Q: The target is a ubiquitin-like domain-containing protein from candidate division MSBL1: MKVRVTIREEIKEGTGPTSIKIPIKEQETIDTLLIKLSRRNPELVESILDPRTGNIKEEFNVHLNGRSIRKIKGLHTRLKDKDEITIQVSKN

The starting binder is this antibody Fv: VH: QVQLVQSGGGVVQPRRSLRLSCAASGFTYNNYLDHWVRQAPGKGLEWVAVINASGSTTYYADSVKGRFTVSRDNSKNTLYLQMNSLRAEDTSVYYCARSNIFFPGSRTFTFPMETWGQGTLVTVSS VL: QPVLTQPPSASGSPGQRVTISCSGSSSISGGYYINWYQQLPGTAPKLLIYSNNNRASGVPDRFSGSKSGTSASLAISGLQSEDEAVYYCAAWVDEDSLYTVFGGGTKLTVL

In silico complex, binder last:
């Protein structure tokens, strides 16, 4: 099983969106996906996680198939094969 | 104070089953991994299994795959290791350990096992 | 199978500096990070060093870690009798899983 993680341009300076596929197990959740992403893109994961709590910083959103994971189960949101995950700056 | 308190060890015959427990308290992090690590008498540390905070994601060492199951009950803050089809070579002190997914000053996740349980002995003997 | 190799023993006199190596097998490319653990006799392991070179809370600065490619080292300066223990390196070596590998351990004797 694999998911696609898209990193929006505003997080990764000066380039277009970056997209990678990451292998997952059945019932894997966002927290372990971010662990696997951290080895591939450590600067991104370092910038979006709060080092004191391990939570996603308020200035960032993670979307699962267009829906904010904050409106699902946050880091415990379950993943399926071919899910689309987008990491972006929060808009207001 | 963060703490992992273990229970459930003992002496058991080969091909029987045993369940180990590891109760967590004092933790405020919600983004962590829990591990089982074992140590046979006079031997080194052997990683056994890992489970994430929600309990949804598990990985196992090849030596235990298909026989051992890691699980958790978050209503009790308790980690479990179900050990089936036990063999003499499973005789070990079993430790539970917790790693915060993100350490202050780290640039990437490395699973530092910051907190360890006290260990529980499992002896598999006929 | 990924393997972390440590010498089975090391020794030093009080006040000296000792290094303990940890080498990844040729099947492991560089790019992983090493954690180091101390195990005193009869006790659970204790985290010393995480992510190659960061000391865990409460660990004296005479403990230090380094890594270059597939080779890592734990250094203990100002060696003390209470440093007599077994030292393990460990790493997450498979980026598509959450597997941890421990080295075989190094028994440090203080002479």
């Amino acid at each position: 099983m694999k998911v696609r993680v898209t990193i929006r341009e505003e997080i990764k300076e000066g380039t277009g969106p970056t997209s990678i596929k990451i292998p997952i197990k059945e019932q894997e959740t966002i927290d372990t996906l971010l662990i696997k992403l951290s080895r591939r893109n450590p600067e991104l994961v370092e910038s979006i996680l709060d080092p004191r709590t391990g939570n996603i910083k308020e200035e960032f959103n993670v979307h699962l198939n267009g829906r904010s994971i904050r409106k699902i189960k946050g880091l415990h949101t379950r993943l399926k094969d071919k899910d689309e995950i987008t990491i972006q700056v929060s808009k207001n | 104070q963060v703490q992992l308190v273990q229970s459930g060890g003992g002496v058991v015959q080969p091909r029987r089953s045993l369940r180990l427990s590891c109760a967590a308290s004092g933790f405020t992090y919600n983004n962590y991994l829990d591990h089982w690590v074992r140590q046979a008498p006079g031997k080194g540390l052997e990683w056994v299994a890992v489970i994430n905070a929600s309990g949804s994601t598990t990985y196992y060492a090849d030596s235990v795959k298909g026989r051992f199951t890691v699980s958790r009950d978050n209503s009790k803050n308790t980690l479990y290791l179900q050990m089936n089809s036990l063999r003499a070579e499973d005789t070990s002190v079993y430790y539970c350990a917790r790693s915060n997914i993100f350490f202050p000053g780290s640039r990437t996740f490395t699973f530092p096992m910051e907190t360890w349980g006290q260990g529980t002995l499992v002896t598999v003997s006929s | 199978q990924p393997v972390l190799t440590q010498p089975p023993s090391a020794s030093g006199s009080p006040g000296q500096r000792v290094t303990i190596s940890c080498s990844g097998s040729s099947s492991i490319s560089g790019g992983y990070y090493i954690n180091w653990y101390q195990q005193l006799p009869g006790t659970a392991p204790k985290l010393l060093i995480y992510s190659n070179n960061n000391r865990a809370s409460g660990v004296p600065d005479r403990f230090s870690g380094s890594k270059s490619g597939t080779s890592a080292s734990l250094a203990i300066s100002g060696l003390q009798s209470e440093d007599e223990a077994v030292y393990y390196c460990a790493a997450w070596v498979d980026e598509d899983s959450l597997y941890t590998v421990f080295g075989g351990g190094t028994k440090l004797t203080v002479l």

A: All structures and outcomes here are computed predictions, untested by experiment.

Q: Numbering each chain sequentially, the first trial is light-chain D96E in CDR-L3, where the aspartate forms a salt bridge with target R40. Does this replacement make a better binder?

A: No, it is predicted to be no different, so the starting design remains the reference, the best so far. The longer glutamate gives up the bridge, but rests against target P23 and makes a backbone hydrogen bond to K36, which may compensate.

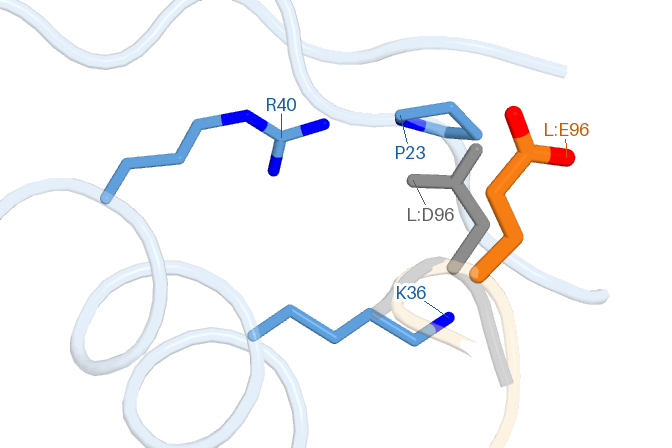
Light-chain D96E, with the old side chain gray, the new one orange, and target P23, K36 and R40 blue. Here and below, any dashes link polar atoms that lie close in one sampled model; the text goes by what most predictions agree on, which may be fewer bonds.

Q: Light-chain L98, in CDR-L3, lies against target I35. For binding, is L98T an improvement or a regression?

A: A large predicted regression, with no reliable placement on the target. Threonine is shorter and partly polar, so it may cover the nonpolar I35 poorly.

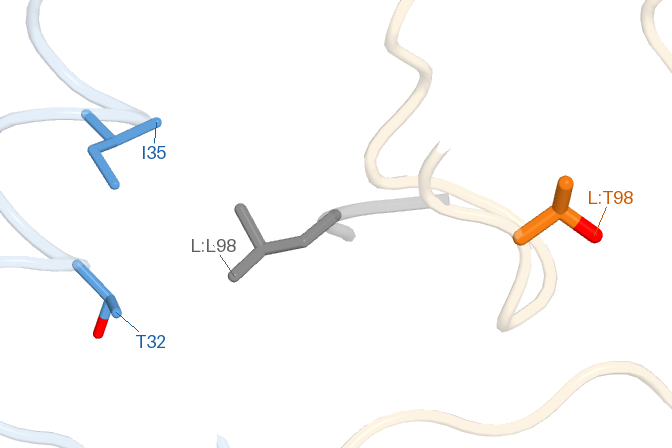
Light-chain L98T with target T32 and I35.

Q: I need a binder at least as good as the reference. Does light-chain L98R, replacing that same leucine beside target I35, clear the bar?

A: No, it is predicted to fall far short, and again the binding arrangement is uncertain. A long, charged side chain probably suits this nonpolar contact badly.

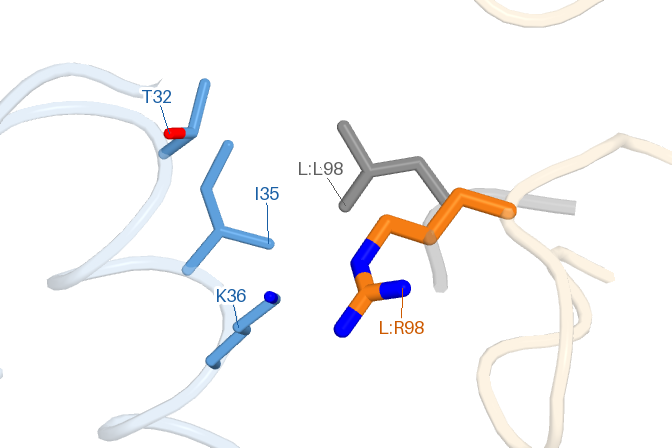
Light-chain L98R with target T32, I35 and K36.

Q: Heavy-chain N52, in CDR-H2, hydrogen-bonds to target T29 and D31 and touches T32. Assume N52L is introduced. Is binding predicted to drop?

A: Yes, it is predicted to drop. Leucine only leans on target D31, and heavy-chain S56 also loses its hydrogen bonds to target Q27 and T29. Contacts appear elsewhere, but seemingly cannot repay the loss of this polar network.

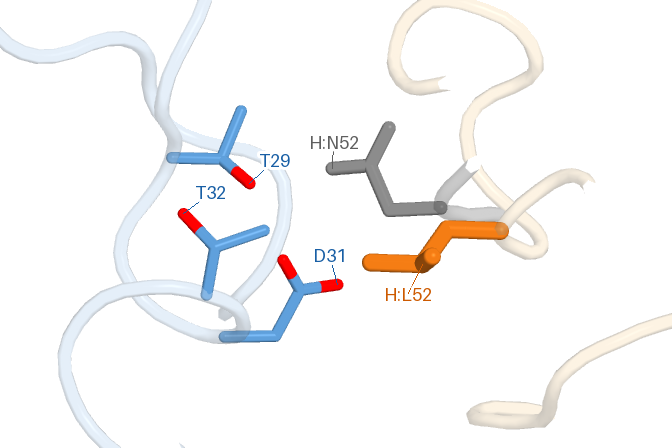
Heavy-chain N52L with target T29, D31 and T32.

Q: Returning to the leucine on target I35, rate light-chain L98Q as positive, negative or null for affinity.

A: Negative, by the prediction. Glutamine only grazes target I35 and K36, and light-chain W92 loses its hold on target I35 and R39. Threonine, arginine and glutamine all add polarity, which suggests that leucine's hydrophobic character matters.

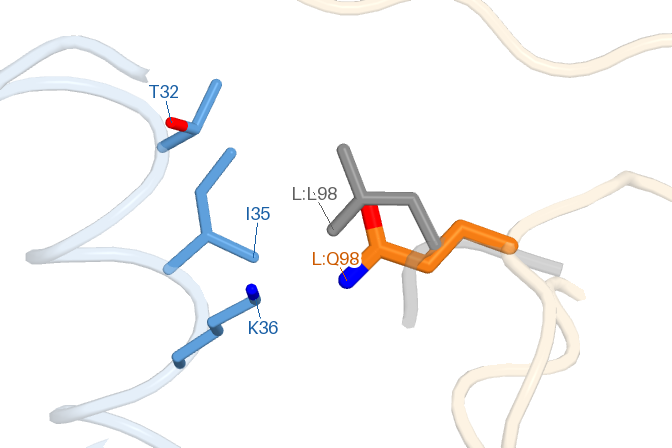
Light-chain L98Q with target T32, I35 and K36.

Q: Heavy-chain F109, in CDR-H3, contacts target I35, S38, V45 and L49. Does F109V make a better binder?

A: Yes, it is predicted to, and this variant becomes the reference. Valine keeps only the S38 contact, while light-chain G31 gains a backbone hydrogen bond to target R39 and light-chain E95 meets target R40. The smaller side chain may let the surrounding loops settle better.

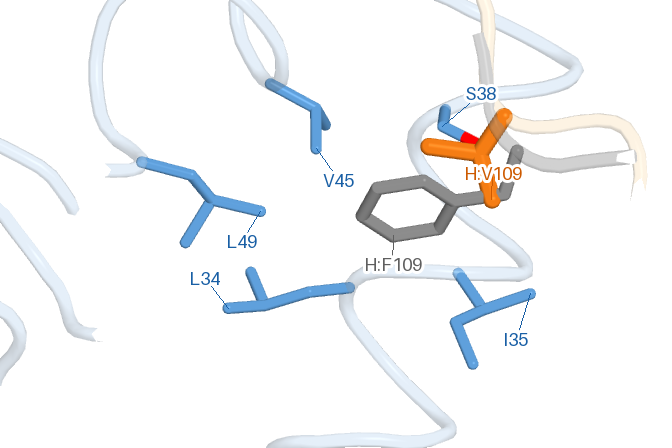
Heavy-chain F109V with target I35, S38, V45 and L49.

Q: Heavy-chain T57, in CDR-H2, touches target T32. Is T57I an improvement or a regression over the new reference?

A: Neither; its modelled binding is on par, and it is not kept. Isoleucine also reaches target K25, Q27 and E28, but losses elsewhere, including the hydrogen bond from heavy-chain Y59 to target K36, may cancel the gain.

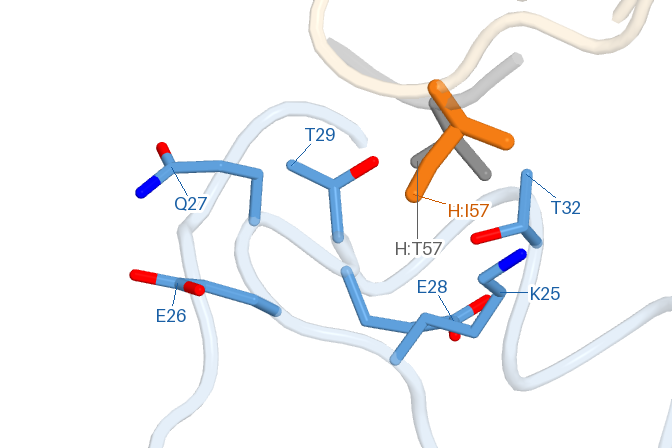
Heavy-chain T57I with target K25, Q27, E28 and T32.

Q: Heavy-chain Y29, in CDR-H1, rests on target R52 and T53. Is Y29N at least as good as the reference?

A: Yes, it is predicted to match it, so the reference stands. Asparagine still touches T53 and hydrogen-bonds to the R52 backbone, perhaps making up for the missing ring.

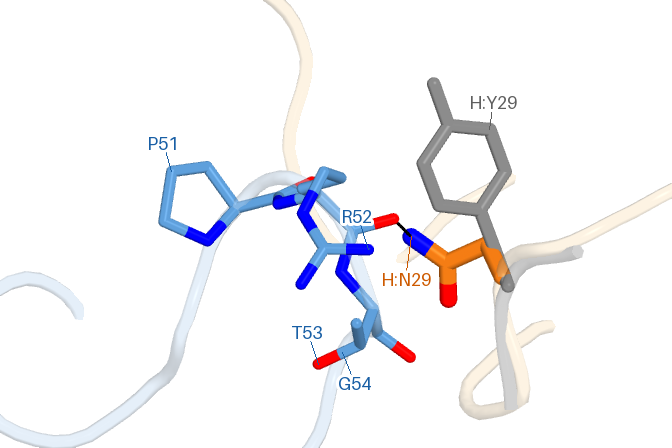
Heavy-chain Y29N with target P51, R52, T53 and G54.

Q: Heavy-chain N31, also in CDR-H1, hydrogen-bonds to the backbone of target G54 and touches G54 and L75. With N31L, is binding predicted to drop?

A: No, it is predicted to rise sharply, and N31L joins F109V in the reference. Leucine sits against target D31, I35 and L49. Covering the hydrophobic I35 and L49 probably outweighs the lost hydrogen bond. Other shifts may help: heavy-chain N30 bonds to the backbone of target T53, and heavy-chain F103 and V109 reach target P42.

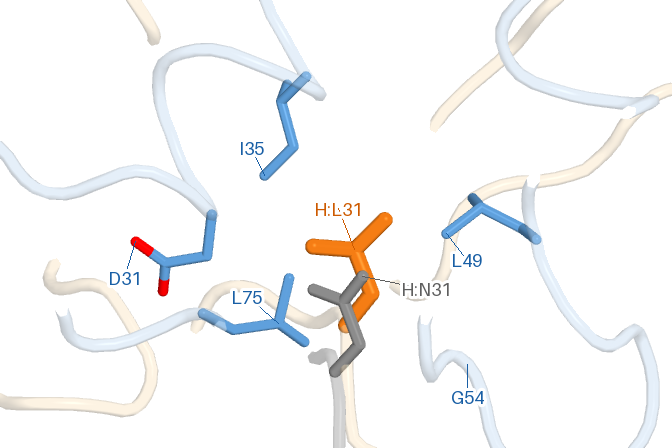
Heavy-chain N31L with target D31, I35, L49, G54 and L75.

Q: Heavy-chain F103, in CDR-H3, now lies across target P42, V45, E46 and L49. Rate F103E as positive, negative or null for affinity.

A: The expected effect is negative, so phenylalanine stays. Glutamate holds no lasting contact with the target. Its charge is probably unwelcome on a largely nonpolar patch that also includes the acidic E46.

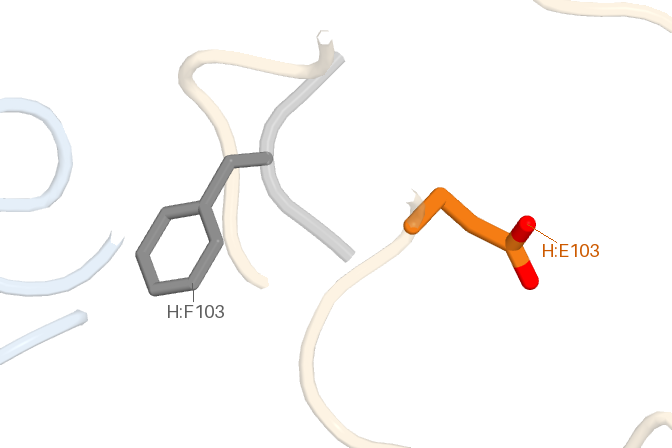
Heavy-chain F103E, with the earlier binder superimposed on the new pose and no target residue near enough to draw.

Q: Light-chain V93, in CDR-L3, hydrogen-bonds through its backbone to target R39. Does V93E make a better binder?

A: No, predicted binding is about the same, and valine stays. Glutamate makes no stable target contact, but the backbone of light-chain D94 takes up a bond to R39, which may explain the tolerance.

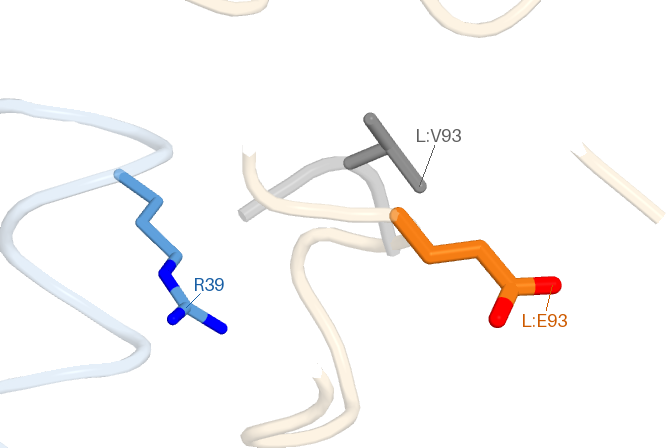
Light-chain V93E with target R39.

Q: Light-chain D96 now touches target P23, makes a backbone hydrogen bond to K36 and forms a salt bridge with R40. Is D96N an improvement or a regression?

A: Neither; it is computed to perform on par and is not carried forward. Asparagine keeps the P23 contact and hydrogen-bonds to R40. Together with D96E, this suggests the salt bridge is dispensable.

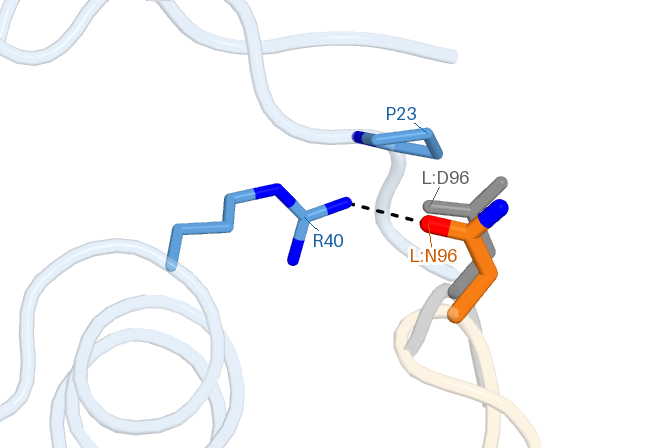
Light-chain D96N with target P23 and R40.

Q: Heavy-chain T57 now contacts target E28 and T32. Does T57S clear the bar set by the reference?

A: Yes, it matches it in the prediction, without displacing it. Serine keeps both contacts and hydrogen-bonds to T32. Since isoleucine is also tolerated, exact size seems to matter little here.

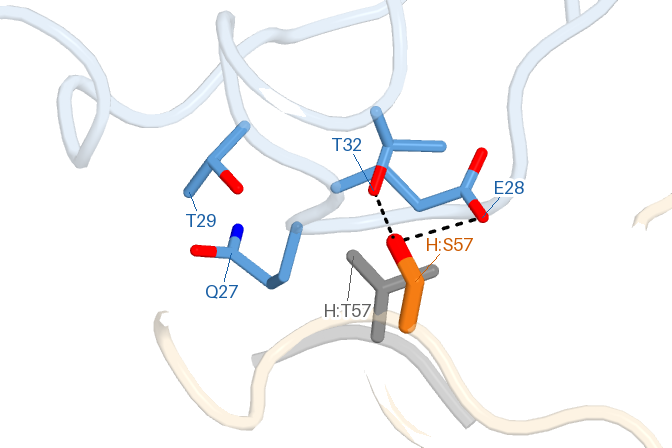
Heavy-chain T57S with target Q27, E28, T29 and T32.

Q: Light-chain G31, in CDR-L1, just brushes target R39. Assume G31Y is introduced. Is binding predicted to drop?

A: No, it is predicted to stay level, and glycine is retained. Tyrosine hydrogen-bonds to R39 through its backbone, while light-chain V93 loses its own bond to that arginine. The ring itself appears to add little.

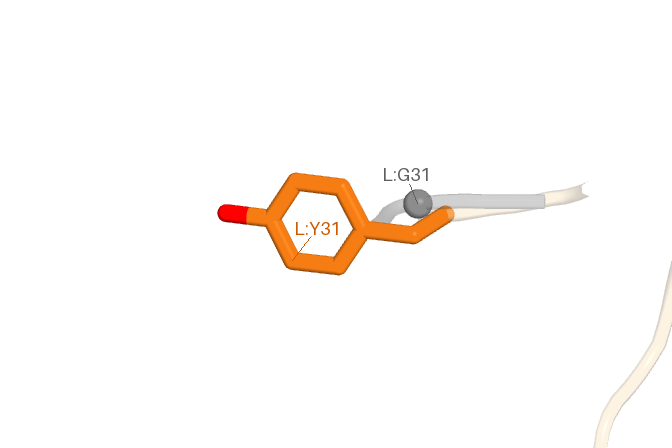
Light-chain G31Y, with no target residue near enough to draw.

Q: Heavy-chain Y29 now spans target P51, R52, T53 and G54. How does Y29I rate for affinity: positive, negative or null?

A: Negative, as modelled, so tyrosine stays. Isoleucine touches only T53. It offers neither the ring's breadth nor the hydrogen bond that asparagine makes, which may explain the difference, though Y29N is judged against an earlier reference.

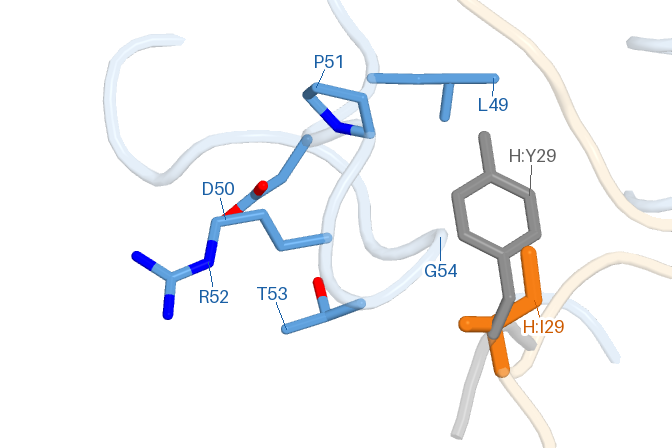
Heavy-chain Y29I with target P51, R52, T53 and G54.

Q: Heavy-chain R107, in CDR-H3, lies against target E43. Does R107S make a better binder?

A: No, it is expected to be no different, and the reference stands. Serine hydrogen-bonds to E43, so a small polar group apparently serves as well as a positive charge.

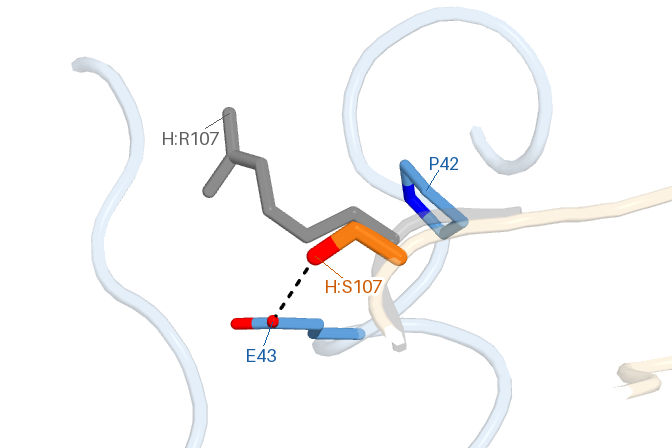
Heavy-chain R107S with target P42 and E43.

Q: Light-chain W92, in CDR-L3, contacts target I35, K36 and R39, with a backbone hydrogen bond to R39. Is W92E an improvement or a regression?

A: Neither; predicted binding is on par, and tryptophan stays. Glutamate scarcely reaches R39. New hydrogen bonds from heavy-chain A53 and S54 to target D31 and T29 may compensate, but the contacts do not fully explain why losing the ring costs so little.

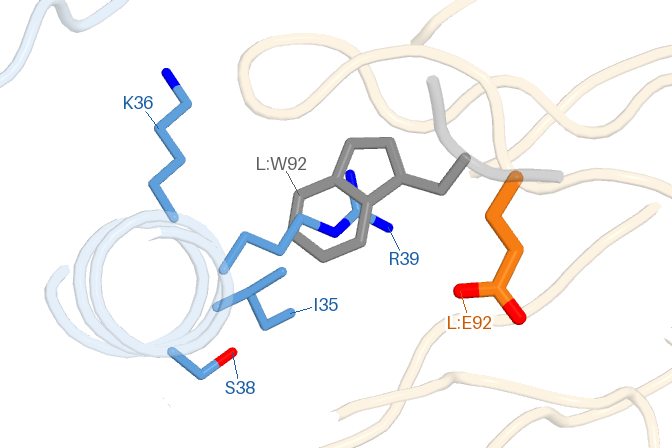
Light-chain W92E with target I35, K36, S38 and R39.

Q: Light-chain D94, in the same loop, has a glancing contact with target R39. Is D94N at least as good as the reference?

A: Yes, it is a predicted match, leaving the reference unchanged. Asparagine meets R39 just as lightly, so the charge probably contributes little.

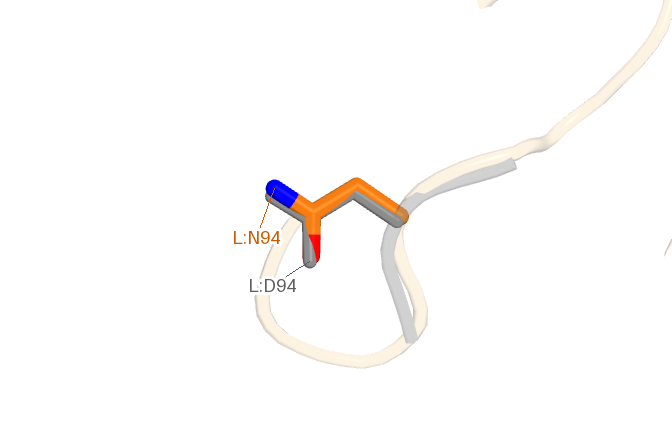
Light-chain D94N, with no target residue near enough to draw.

Q: Which design is best overall?

A: The one carrying heavy-chain F109V and N31L. Its interface is modelled with confidence, and it is predicted to bind far better than the start: VH: QVQLVQSGGGVVQPRRSLRLSCAASGFTYNLYLDHWVRQAPGKGLEWVAVINASGSTTYYADSVKGRFTVSRDNSKNTLYLQMNSLRAEDTSVYYCARSNIFFPGSRTVTFPMETWGQGTLVTVSS VL: QPVLTQPPSASGSPGQRVTISCSGSSSISGGYYINWYQQLPGTAPKLLIYSNNNRASGVPDRFSGSKSGTSASLAISGLQSEDEAVYYCAAWVDEDSLYTVFGGGTKLTVL

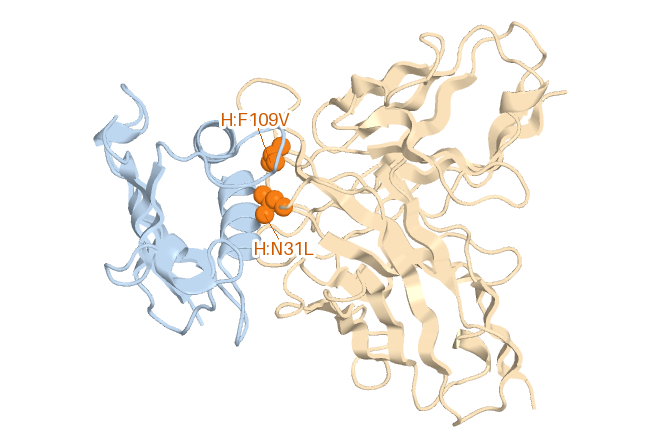
The final complex, with the target pale blue, the binder pale orange, and heavy-chain L31 and V109 as orange spheres.

Q: What does this target want from a binder?

A: The predictions favor well-fitted hydrophobic side chains around target I35, P42, V45 and L49: leucine at heavy-chain 31, phenylalanine at heavy-chain 103, and valine over the bulkier phenylalanine at heavy-chain 109. They also favor leucine at light-chain 98, which ends up against target T32 and K36.

Beside that surface, they favor asparagine at heavy-chain 52, bonding to target T29 and D31, and either a broad ring or a hydrogen-bonding amide at heavy-chain 29, facing the target's P51 to G54 loop. Heavy-chain 57 and 107 and the light-chain positions tried near target R39 and R40 accept replacements without predicted gain, so extra contacts alone promise little.

The predictions argue against polar or charged residues at light-chain 98, an acid at heavy-chain 103, and purely aliphatic replacements at heavy-chain 52 or 29.